The binder covered a patch of strands and loops on a phage head-tail adaptor, where a tryptophan and a few aliphatic side chains lay among arginines and lysines. All structures here were predicted, and every verdict on binding was computed from their interfaces, not measured.

Target sequence: MNPGMLKHRIAFLQKSETVRDELGGKMPAMYSEAFKLWAAKSERPVSRRELMGEHANYVPVFFTVRRCSGAKRPDVTMRIRCKNLIYELLNISDLDNGYLEIETKLVKPL

Starting minibinder, 90 residues: MSKEEKKLKKLINKVLDILYEIMNDLPEDVVLAFLSKYGPKMQAGDLSDKELEEFKKLAKSDPKVYKKYKGKFKKLKKLMKKVRKVKKKQ

The predicted pose of the binder on its target:
């Protein structure tokens, strides 16, 4: 895929360490923004195999980003926020042309 | 892919690395305006010296970004000269 223009601003969210209350109970996990990148966003049609049920519950969303050096490296344990939607990372592929392709699915609130 | 095509791809990738590194620190509206106008030329390694100077002026409007990346603008200009030289040989 030609990534085209990376015109979407996306935030990569990292899960905070679990915190315990004074009774030893775990507080809910929280995500915080680690960094932002410019991205191309696309929804690819599911394959005919996926029409038979394997991906019946979601449409994959692919984000393409420029591979950055240093601390701005995407990790599959992160989430992506794009506008007001949150996406779970399923896979990260190096395209060998300086870009990363990130397969995600939308996180349902309930 | 020929030797010249591989060299061109590597040079363009170095240019894009610098541009996106700087754009990740610039305001979103400034970056969107630049990409809307010059995105395809940027991806193709076809930015002119005038268009590179326009990018530099956008960065100067944010003194923290300009100071952080001042040396990278010189490298960017040198890389683009190399890109254009390789393109002329093709």
């Amino acid at each position: 895929m030609n990534p085209g223009m990376l015109k979407h601003r996306i935030a990569f969210l990292q899960k905070s360490e679990t915190v315990r209350d004074e009774l030893g109970g775990k507080m809910p996990a929280m995500y915080s923004e680690a960094f932002k990148l410019w991205a191309a966003k696309s929804e690819r049609p599911v394959s005919r195999r996926e029409l038979m049920g394997e991906h019946a519950n979601y449409v994959p969303v692919f984000f393409t980003v420029r591979r950055c050096s240093g601390a701005k490296r995407p990790d599959v344990t992160m989430r992506i926020r794009c506008k007001n939607l949150i996406y779970e990372l399923l896979n990260i592929s190096d395209l060998d042309n300086g870009y990363l392709e990130i397969e995600t699915k939308l996180v349902k609130p309930l | 892919m020929s030797k010249e095509e591989k060299k061109l791809k590597k040079l363009i990738n170095k240019v894009l690395d610098i541009l996106y590194e700087i754009m990740n620190d610039l305001p979103e509206d400034v970056v969107l305006a630049f990409l809307s106008k010059y995105g395809p030329k940027m991806q193709a390694g076809d930015l002119s010296d005038k268009e590179l100077e326009e990018f530099k002026k956008l960065a100067k409007s944010d003194p923290k970004v300009y100071k952080k990346y001042k040396g990278k603008f010189k490298k960017l200009k040198k890389l683009m000269k190399k890109v254009r030289k390789v393109k002329k040989k093709q």

The binder met this surface with two helices. From helix 1, Asn13, Leu16, Asp17 and Tyr20 gathered around target Arg66, while Asn24 hydrogen-bonded to target Arg9 and Asp25 paired with target Lys72. From helix 2, Glu28, Val31 and Leu32 lay against target Trp38. Each design was made from the current lead, initially this starting binder, and compared with it.

The first design changed lysine 7 to glutamate and proline 40 to phenylalanine, and was predicted to hold the target about as tightly as the start. Position 7, in helix 1, had no lasting contact either way. In helix 2, Pro40 had rested on target Met5, which the phenylalanine only grazed, and binder Leu16 left target Arg66. Neither swap was kept.

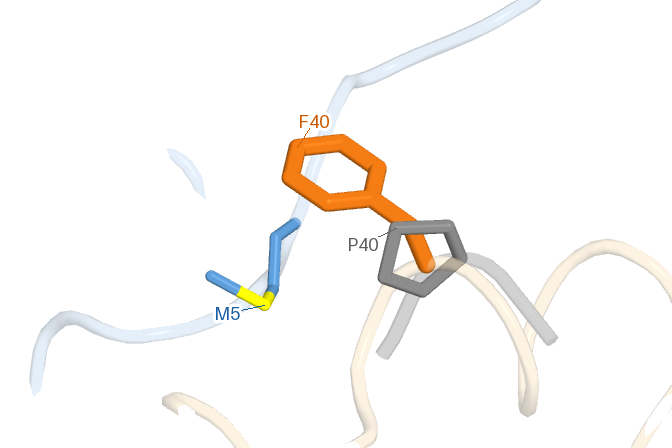
Proline 40 to phenylalanine beside target Met5, with the old side chain gray, the new one orange and target residues blue. Each close-up shows one of several predicted models, with close polar atoms joined by dashes; a bond that most other predictions lack is treated as absent in the text.

With valine 83 to isoleucine, binding was expected to stay roughly level. Neither side chain engaged the target from helix 4. Elsewhere, binder Glu28 lost its salt bridge to target Arg9 and binder Pro40 came off target Met5, at no evident cost. The lead stood.

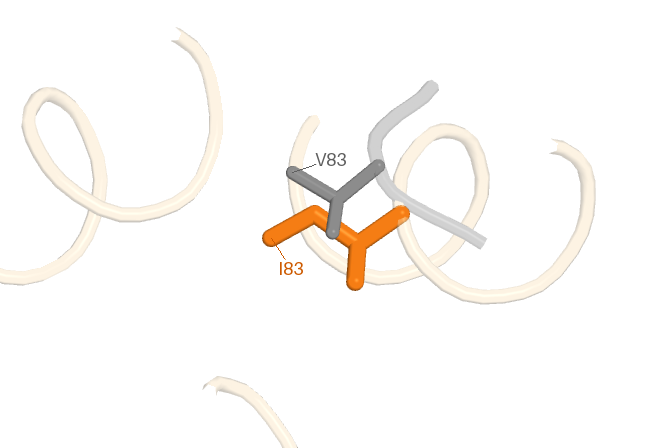
Valine 83 to isoleucine, with no target residue near enough to draw.

For proline 40 to methionine, predicted binding was essentially unchanged. The methionine merely brushed target Met5, suggesting that the proline's closer packing there had been worth little. The swap was not carried forward.

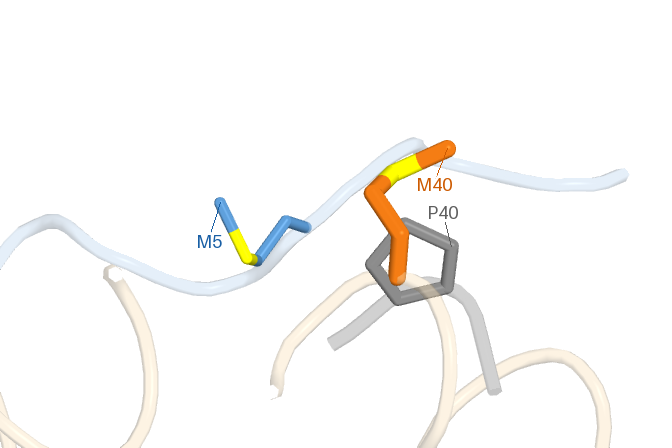
Proline 40 to methionine beside target Met5.

The design combining aspartate 17 to asparagine with glutamate 28 to tyrosine lost much of its predicted affinity and was dropped. Asp17 had formed a salt bridge with target Arg66, and Glu28 with target Arg9 and Lys36. Removing two acids facing a basic surface plausibly hurt, but the binder could not be placed reliably, so the new contacts were unknown.

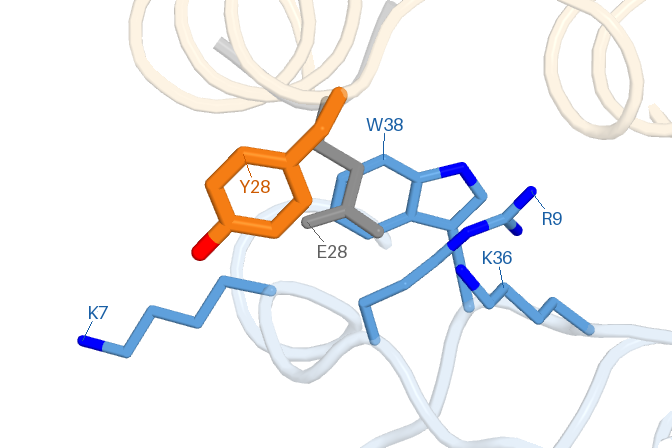
Glutamate 28 to tyrosine among target Lys7, Arg9, Lys36 and Trp38.

After tyrosine 20 to phenylalanine and glutamate 28 to asparagine, computed binding strength seemed far lower than for the current lead. No dependable complex emerged. Tyr20, which had lain on target Leu6 and Arg66, gave up only its hydroxyl, whereas position 28 lost both charge and length. This design alone could not divide the blame, and it was set aside.

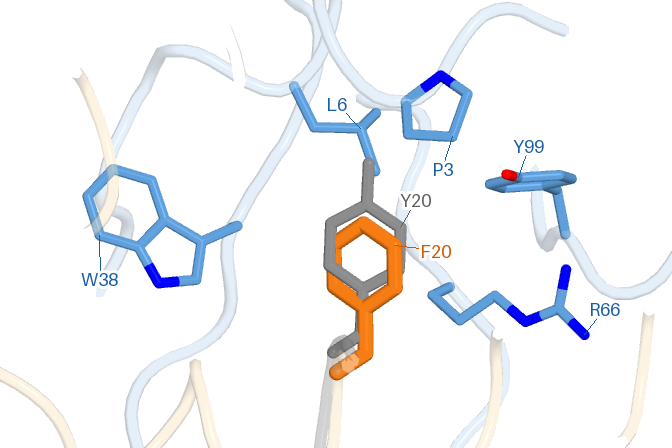
Tyrosine 20 to phenylalanine among target Pro3, Leu6, Trp38, Arg66 and Tyr99.

When tyrosine 20 to phenylalanine came with glutamine 43 to phenylalanine, the target was predicted to be held more weakly. Phe20 kept the old packing and added target Trp38. In helix 2, Phe43 traded a hydrogen bond to target Tyr99 for packing against that residue and target Gly4 and Leu6. The extra nonpolar contact may not have repaid the lost polar groups, and the lead stayed.

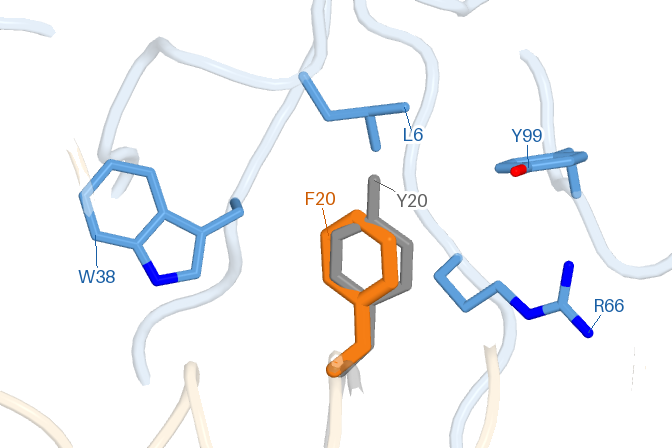
Tyrosine 20 to phenylalanine with target Leu6, Trp38, Arg66 and Tyr99.

Once aspartate 17 to asparagine was paired with valine 31 to glutamate, binding was expected to fall steeply. The pair removed the charge facing target Arg66 and put a carboxylate where valine had touched target Trp38. Either could have been costly, but there was no trustworthy arrangement to inspect. Both were discarded.

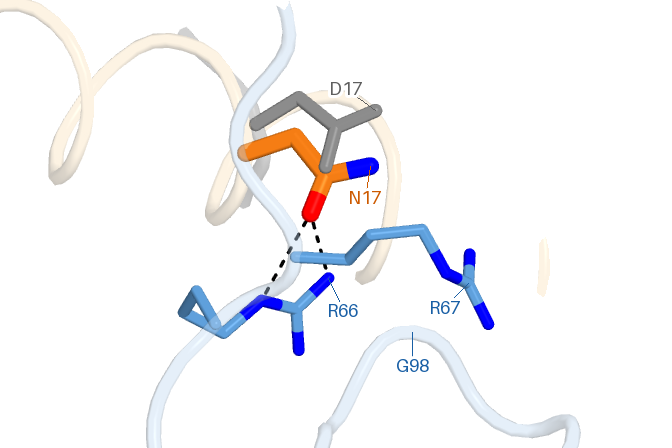
Aspartate 17 to asparagine near target Arg66, Arg67 and Gly98.

For asparagine 24 to tyrosine, modelled binding was severely impaired. Near the end of helix 1, Asn24 had made hydrogen bonds to target Arg9, one involving backbone, and leaned on target Leu37. The bulky ring probably did not fit this polar site, although its placement was too uncertain to tell. Asparagine stayed.

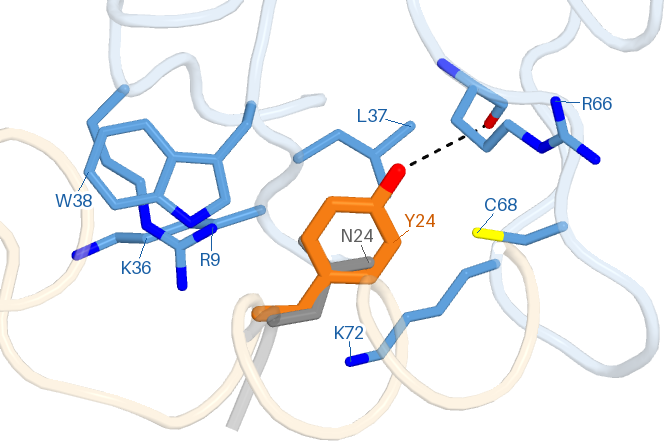
Asparagine 24 to tyrosine among target Arg9, Leu37, Trp38 and Lys72.

The design with leucine 16 to serine and glutamate 28 to alanine lost a great deal of predicted affinity and had no settled position on the target. Serine offered target Arg66 less surface than leucine had, and alanine could not form the salt bridges to target Arg9 and Lys36. Either loss might explain the result, and neither swap was retained.

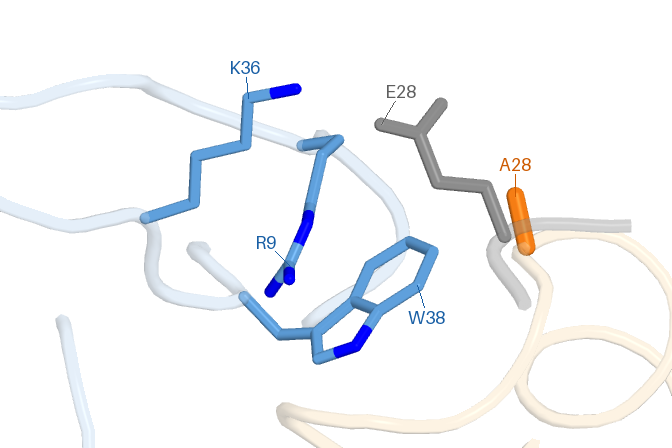
Glutamate 28 to alanine beside target Arg9, Lys36 and Trp38.

With asparagine 24 to aspartate and phenylalanine 73 to proline, computed binding strength seemed level with the current lead, which remained. Asp24 kept the backbone hydrogen bond to target Arg9 and formed salt bridges with target Arg9 and Lys72, but left target Leu37. Position 73 made no steady contact, though a proline could strain helix 4 and mask a benefit.

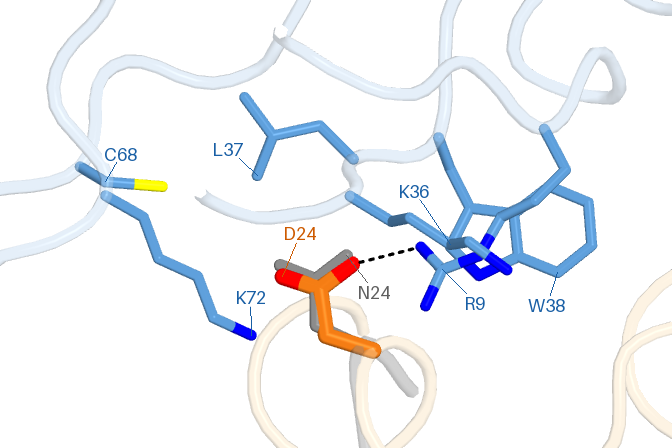
Asparagine 24 to aspartate among target Arg9, Leu37, Trp38 and Lys72.

Given proline 40 to glutamate and alanine 59 to valine, the binder was predicted to hold the target more tightly. Glu40 scarcely reached target Met5, and position 59, in helix 3, stayed off the interface. Elsewhere, binder Tyr20 gained a hydrogen bond to the backbone of target Leu6 and binder Gln43 settled on target Met5, while binder Leu16 left target Arg66 and binder Glu28 lost its salt bridge to target Arg9. Replacing a helical proline might have reseated the binder, but phenylalanine and methionine there had brought no gain, so the added charge or Val59 may have mattered. Both swaps entered the current lead.

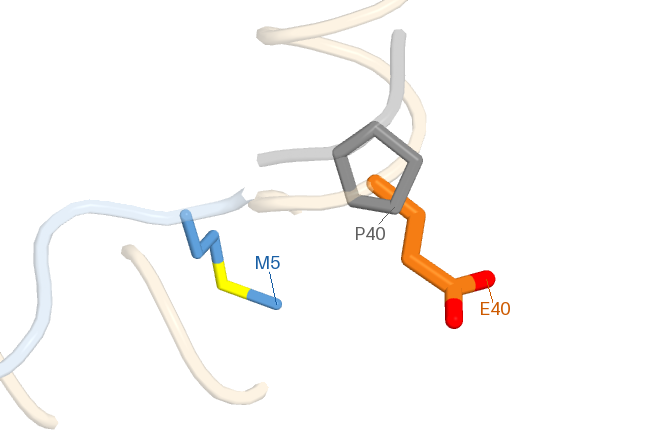
Proline 40 to glutamate beside target Met5.

Once asparagine 24 to glutamate was made on that background, binding was expected to stay about level. Glu24 preserved the backbone hydrogen bonds with target Arg9 and Trp38 and formed a salt bridge to that arginine. However, binder Asp25 lost target Lys72 and binder Tyr20 came off target Trp38, perhaps cancelling the benefit. The swap was not adopted.

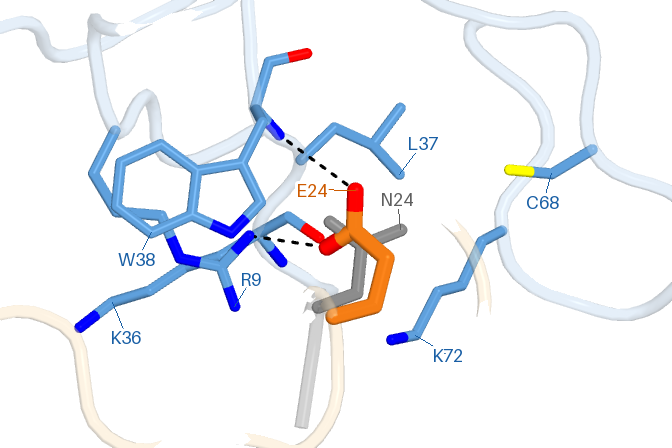
Asparagine 24 to glutamate among target Arg9, Leu37, Trp38 and Lys72.

For asparagine 24 to glutamate together with glutamate 28 to asparagine, predicted binding was badly impaired, and the design was dropped without a credible complex. Because Glu24 alone had been tolerated, this pointed to position 28. In the current lead Glu28 lay against target Arg9 and Trp38 without a steady salt bridge, so its reach may have counted alongside its charge.

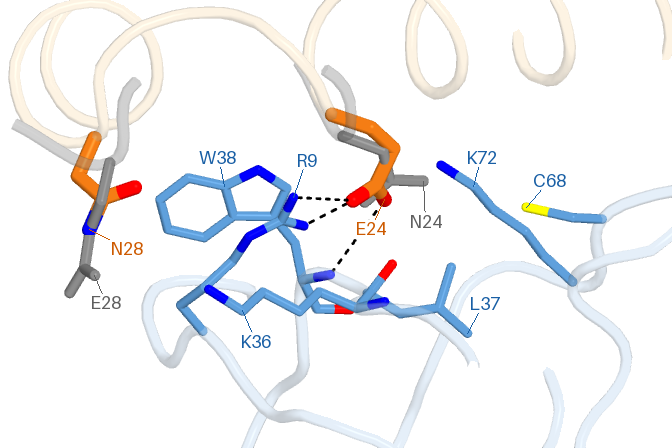
Asparagine 24 to glutamate and glutamate 28 to asparagine with target Arg9, Lys36, Trp38 and Lys72.

The design carrying aspartate 17 to glutamate and glutamate 28 to arginine suffered a large loss of computed affinity and could not be positioned with confidence. The first swap lengthened the acid that had paired with target Arg66; the second put a positive charge where glutamate had met target Arg9. Repulsion was a plausible contributor, but the swaps were not tested separately. The lead held.

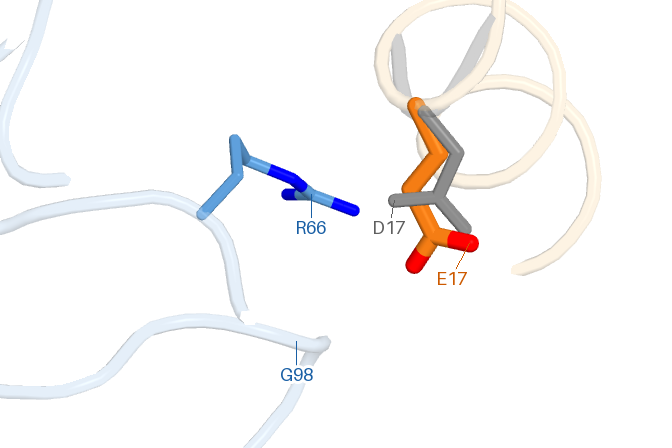
Aspartate 17 to glutamate, laid onto the earlier design's pose, near target Arg66 and Gly98.

When asparagine 24 to tyrosine was tried on the current lead, modelled binding strength seemed far lower, again with no reliable placement. Here Asn24 had hydrogen-bonded to target Arg9 and the backbone of target Trp38. Since aspartate and glutamate had both been accommodated, the ring's bulk looked the likely problem, and asparagine was retained.

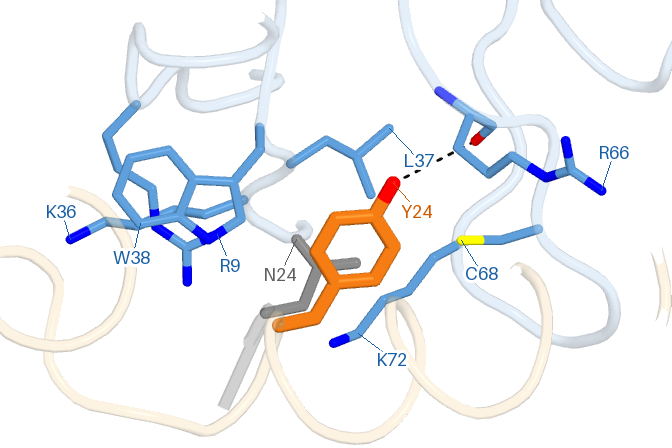
Asparagine 24 to tyrosine with target Arg9, Leu37, Trp38 and Arg66.

With tyrosine 20 to phenylalanine alone, the target was predicted to be held about equally tightly. The hydrogen bond to the backbone of target Leu6 went, but the ring still lay against target Leu6, Trp38 and Arg66 and now reached target Pro3. The hydroxyl appeared dispensable, casting suspicion on this swap's earlier partners at positions 28 and 43, albeit in a different background. The lead was unchanged.

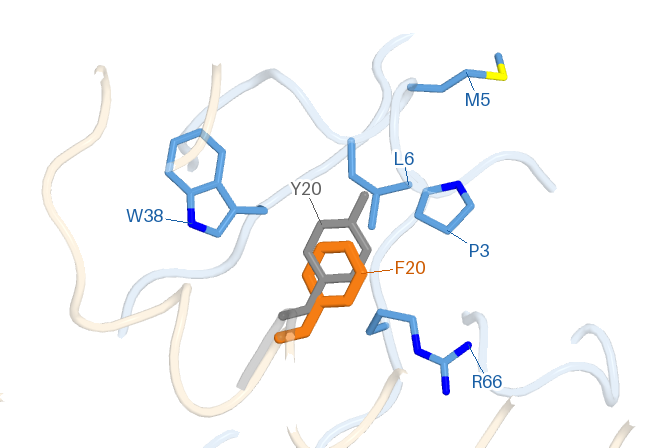
Tyrosine 20 to phenylalanine among target Pro3, Met5, Leu6, Trp38 and Arg66.

Once tyrosine 20 to isoleucine was introduced, binding was expected to increase, and this design became the current lead. Ile20 packed against target Leu6 and Arg66, giving up the hydrogen bond and target Trp38. Binder Leu16, Leu32 and Leu35 picked up target Arg66, Lys7 and Pro3 respectively, while binder Asn24 and Gln43 each lost a hydrogen bond. Phenylalanine had produced the same leucine contacts without a gain, so these alone did not explain it; the smaller, branched side chain may simply have fitted better.

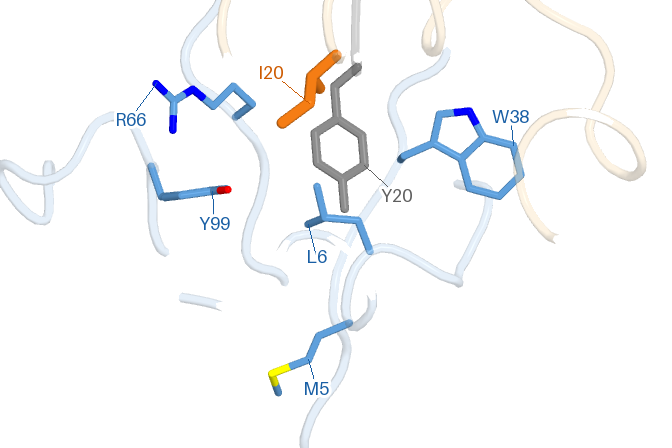
Tyrosine 20 to isoleucine among target Met5, Leu6, Trp38, Arg66 and Tyr99.

For aspartate 17 to proline with glutamate 28 to serine, computed binding was heavily impaired, and no convincing complex formed. Proline removed the acid facing target Arg66 and probably disturbed helix 1, while serine was likely too short to cover target Trp38 as glutamate had. Neither was kept.

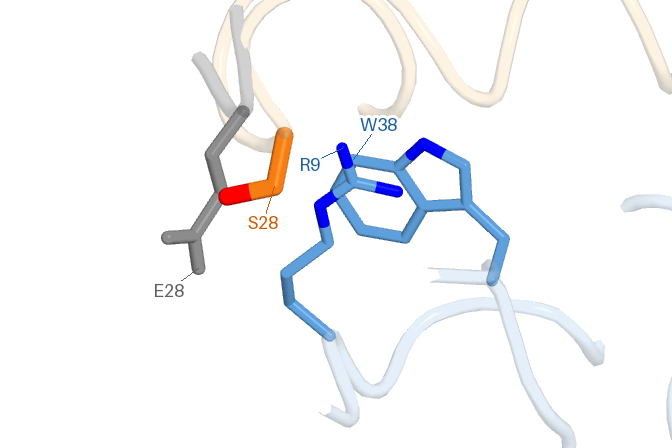
Glutamate 28 to serine, laid onto the earlier design's pose, beside target Arg9 and Trp38.

The design with proline 27 to glutamate and serine 61 to lysine gained predicted affinity, and both swaps were kept. In the loop between helices 1 and 2, Pro27 had made no lasting contact and Glu27 only skimmed target Trp38. Position 61, in helix 3, engaged nothing on the target before or after. The contacts did not explain the gain, though another acid near this basic surface may have helped.

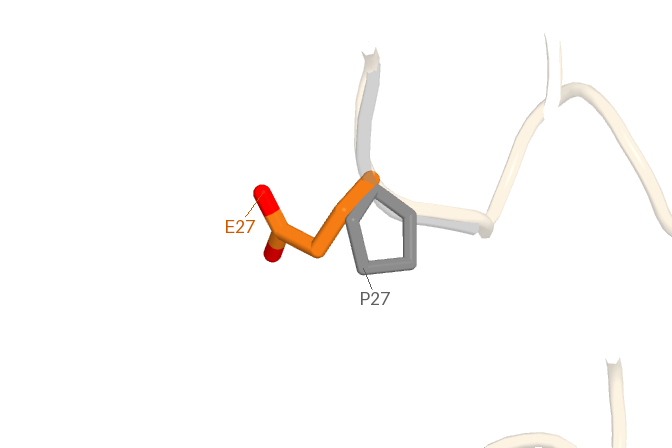
Proline 27 to glutamate, with no target residue near enough to draw.

That design was the best overall, with a confidently modelled interface and predicted binding far better than at the start. It carried five swaps: tyrosine 20 to isoleucine, proline 27 to glutamate, proline 40 to glutamate, alanine 59 to valine and serine 61 to lysine.

Final sequence: MSKEEKKLKKLINKVLDILIEIMNDLEEDVVLAFLSKYGEKMQAGDLSDKELEEFKKLVKKDPKVYKKYKGKFKKLKKLMKKVRKVKKKQ

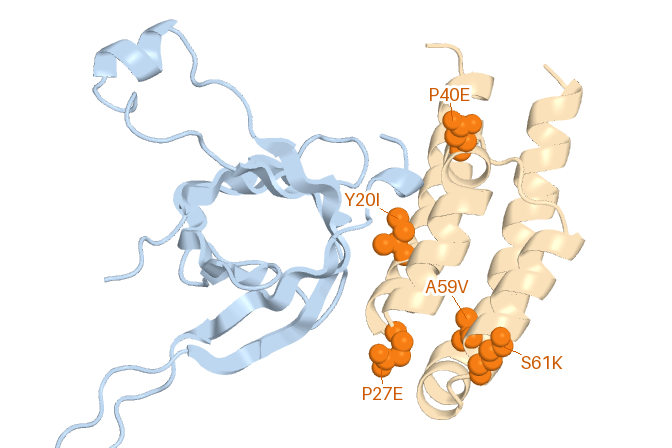
The whole final complex, with the target pale blue, the binder pale orange and side chains that differ from the start as orange spheres.

The predictions favored a binder built around target Arg66, Arg9 and Trp38. Against target Arg66, that meant a hydrogen-bonding Asn13, an acidic Asp17 and nonpolar side chains at 16 and 20, with isoleucine at 20 preferred to either aromatic tried. Beside target Arg9, binder position 24 suited an amide or an acid, with Asp25 next door pairing with target Lys72. Target Trp38 was held by a backbone hydrogen bond with binder Met23 and covered by binder Glu28, Val31 and Leu32, while binder Leu35, Met42 and Gln43 lay over the target's N-terminus. Glutamates in place of the peripheral prolines at 27 and 40 accompanied gains, though each came with a second swap.

The predictions argued most clearly against tyrosine at binder position 24 and against replacing Glu28: every design lacking that glutamate fared far worse, although all carried another change. They also disfavored designs that altered binder Asp17, shortened Leu16, charged Val31 or made Gln43 aromatic, but none of those swaps was tested alone.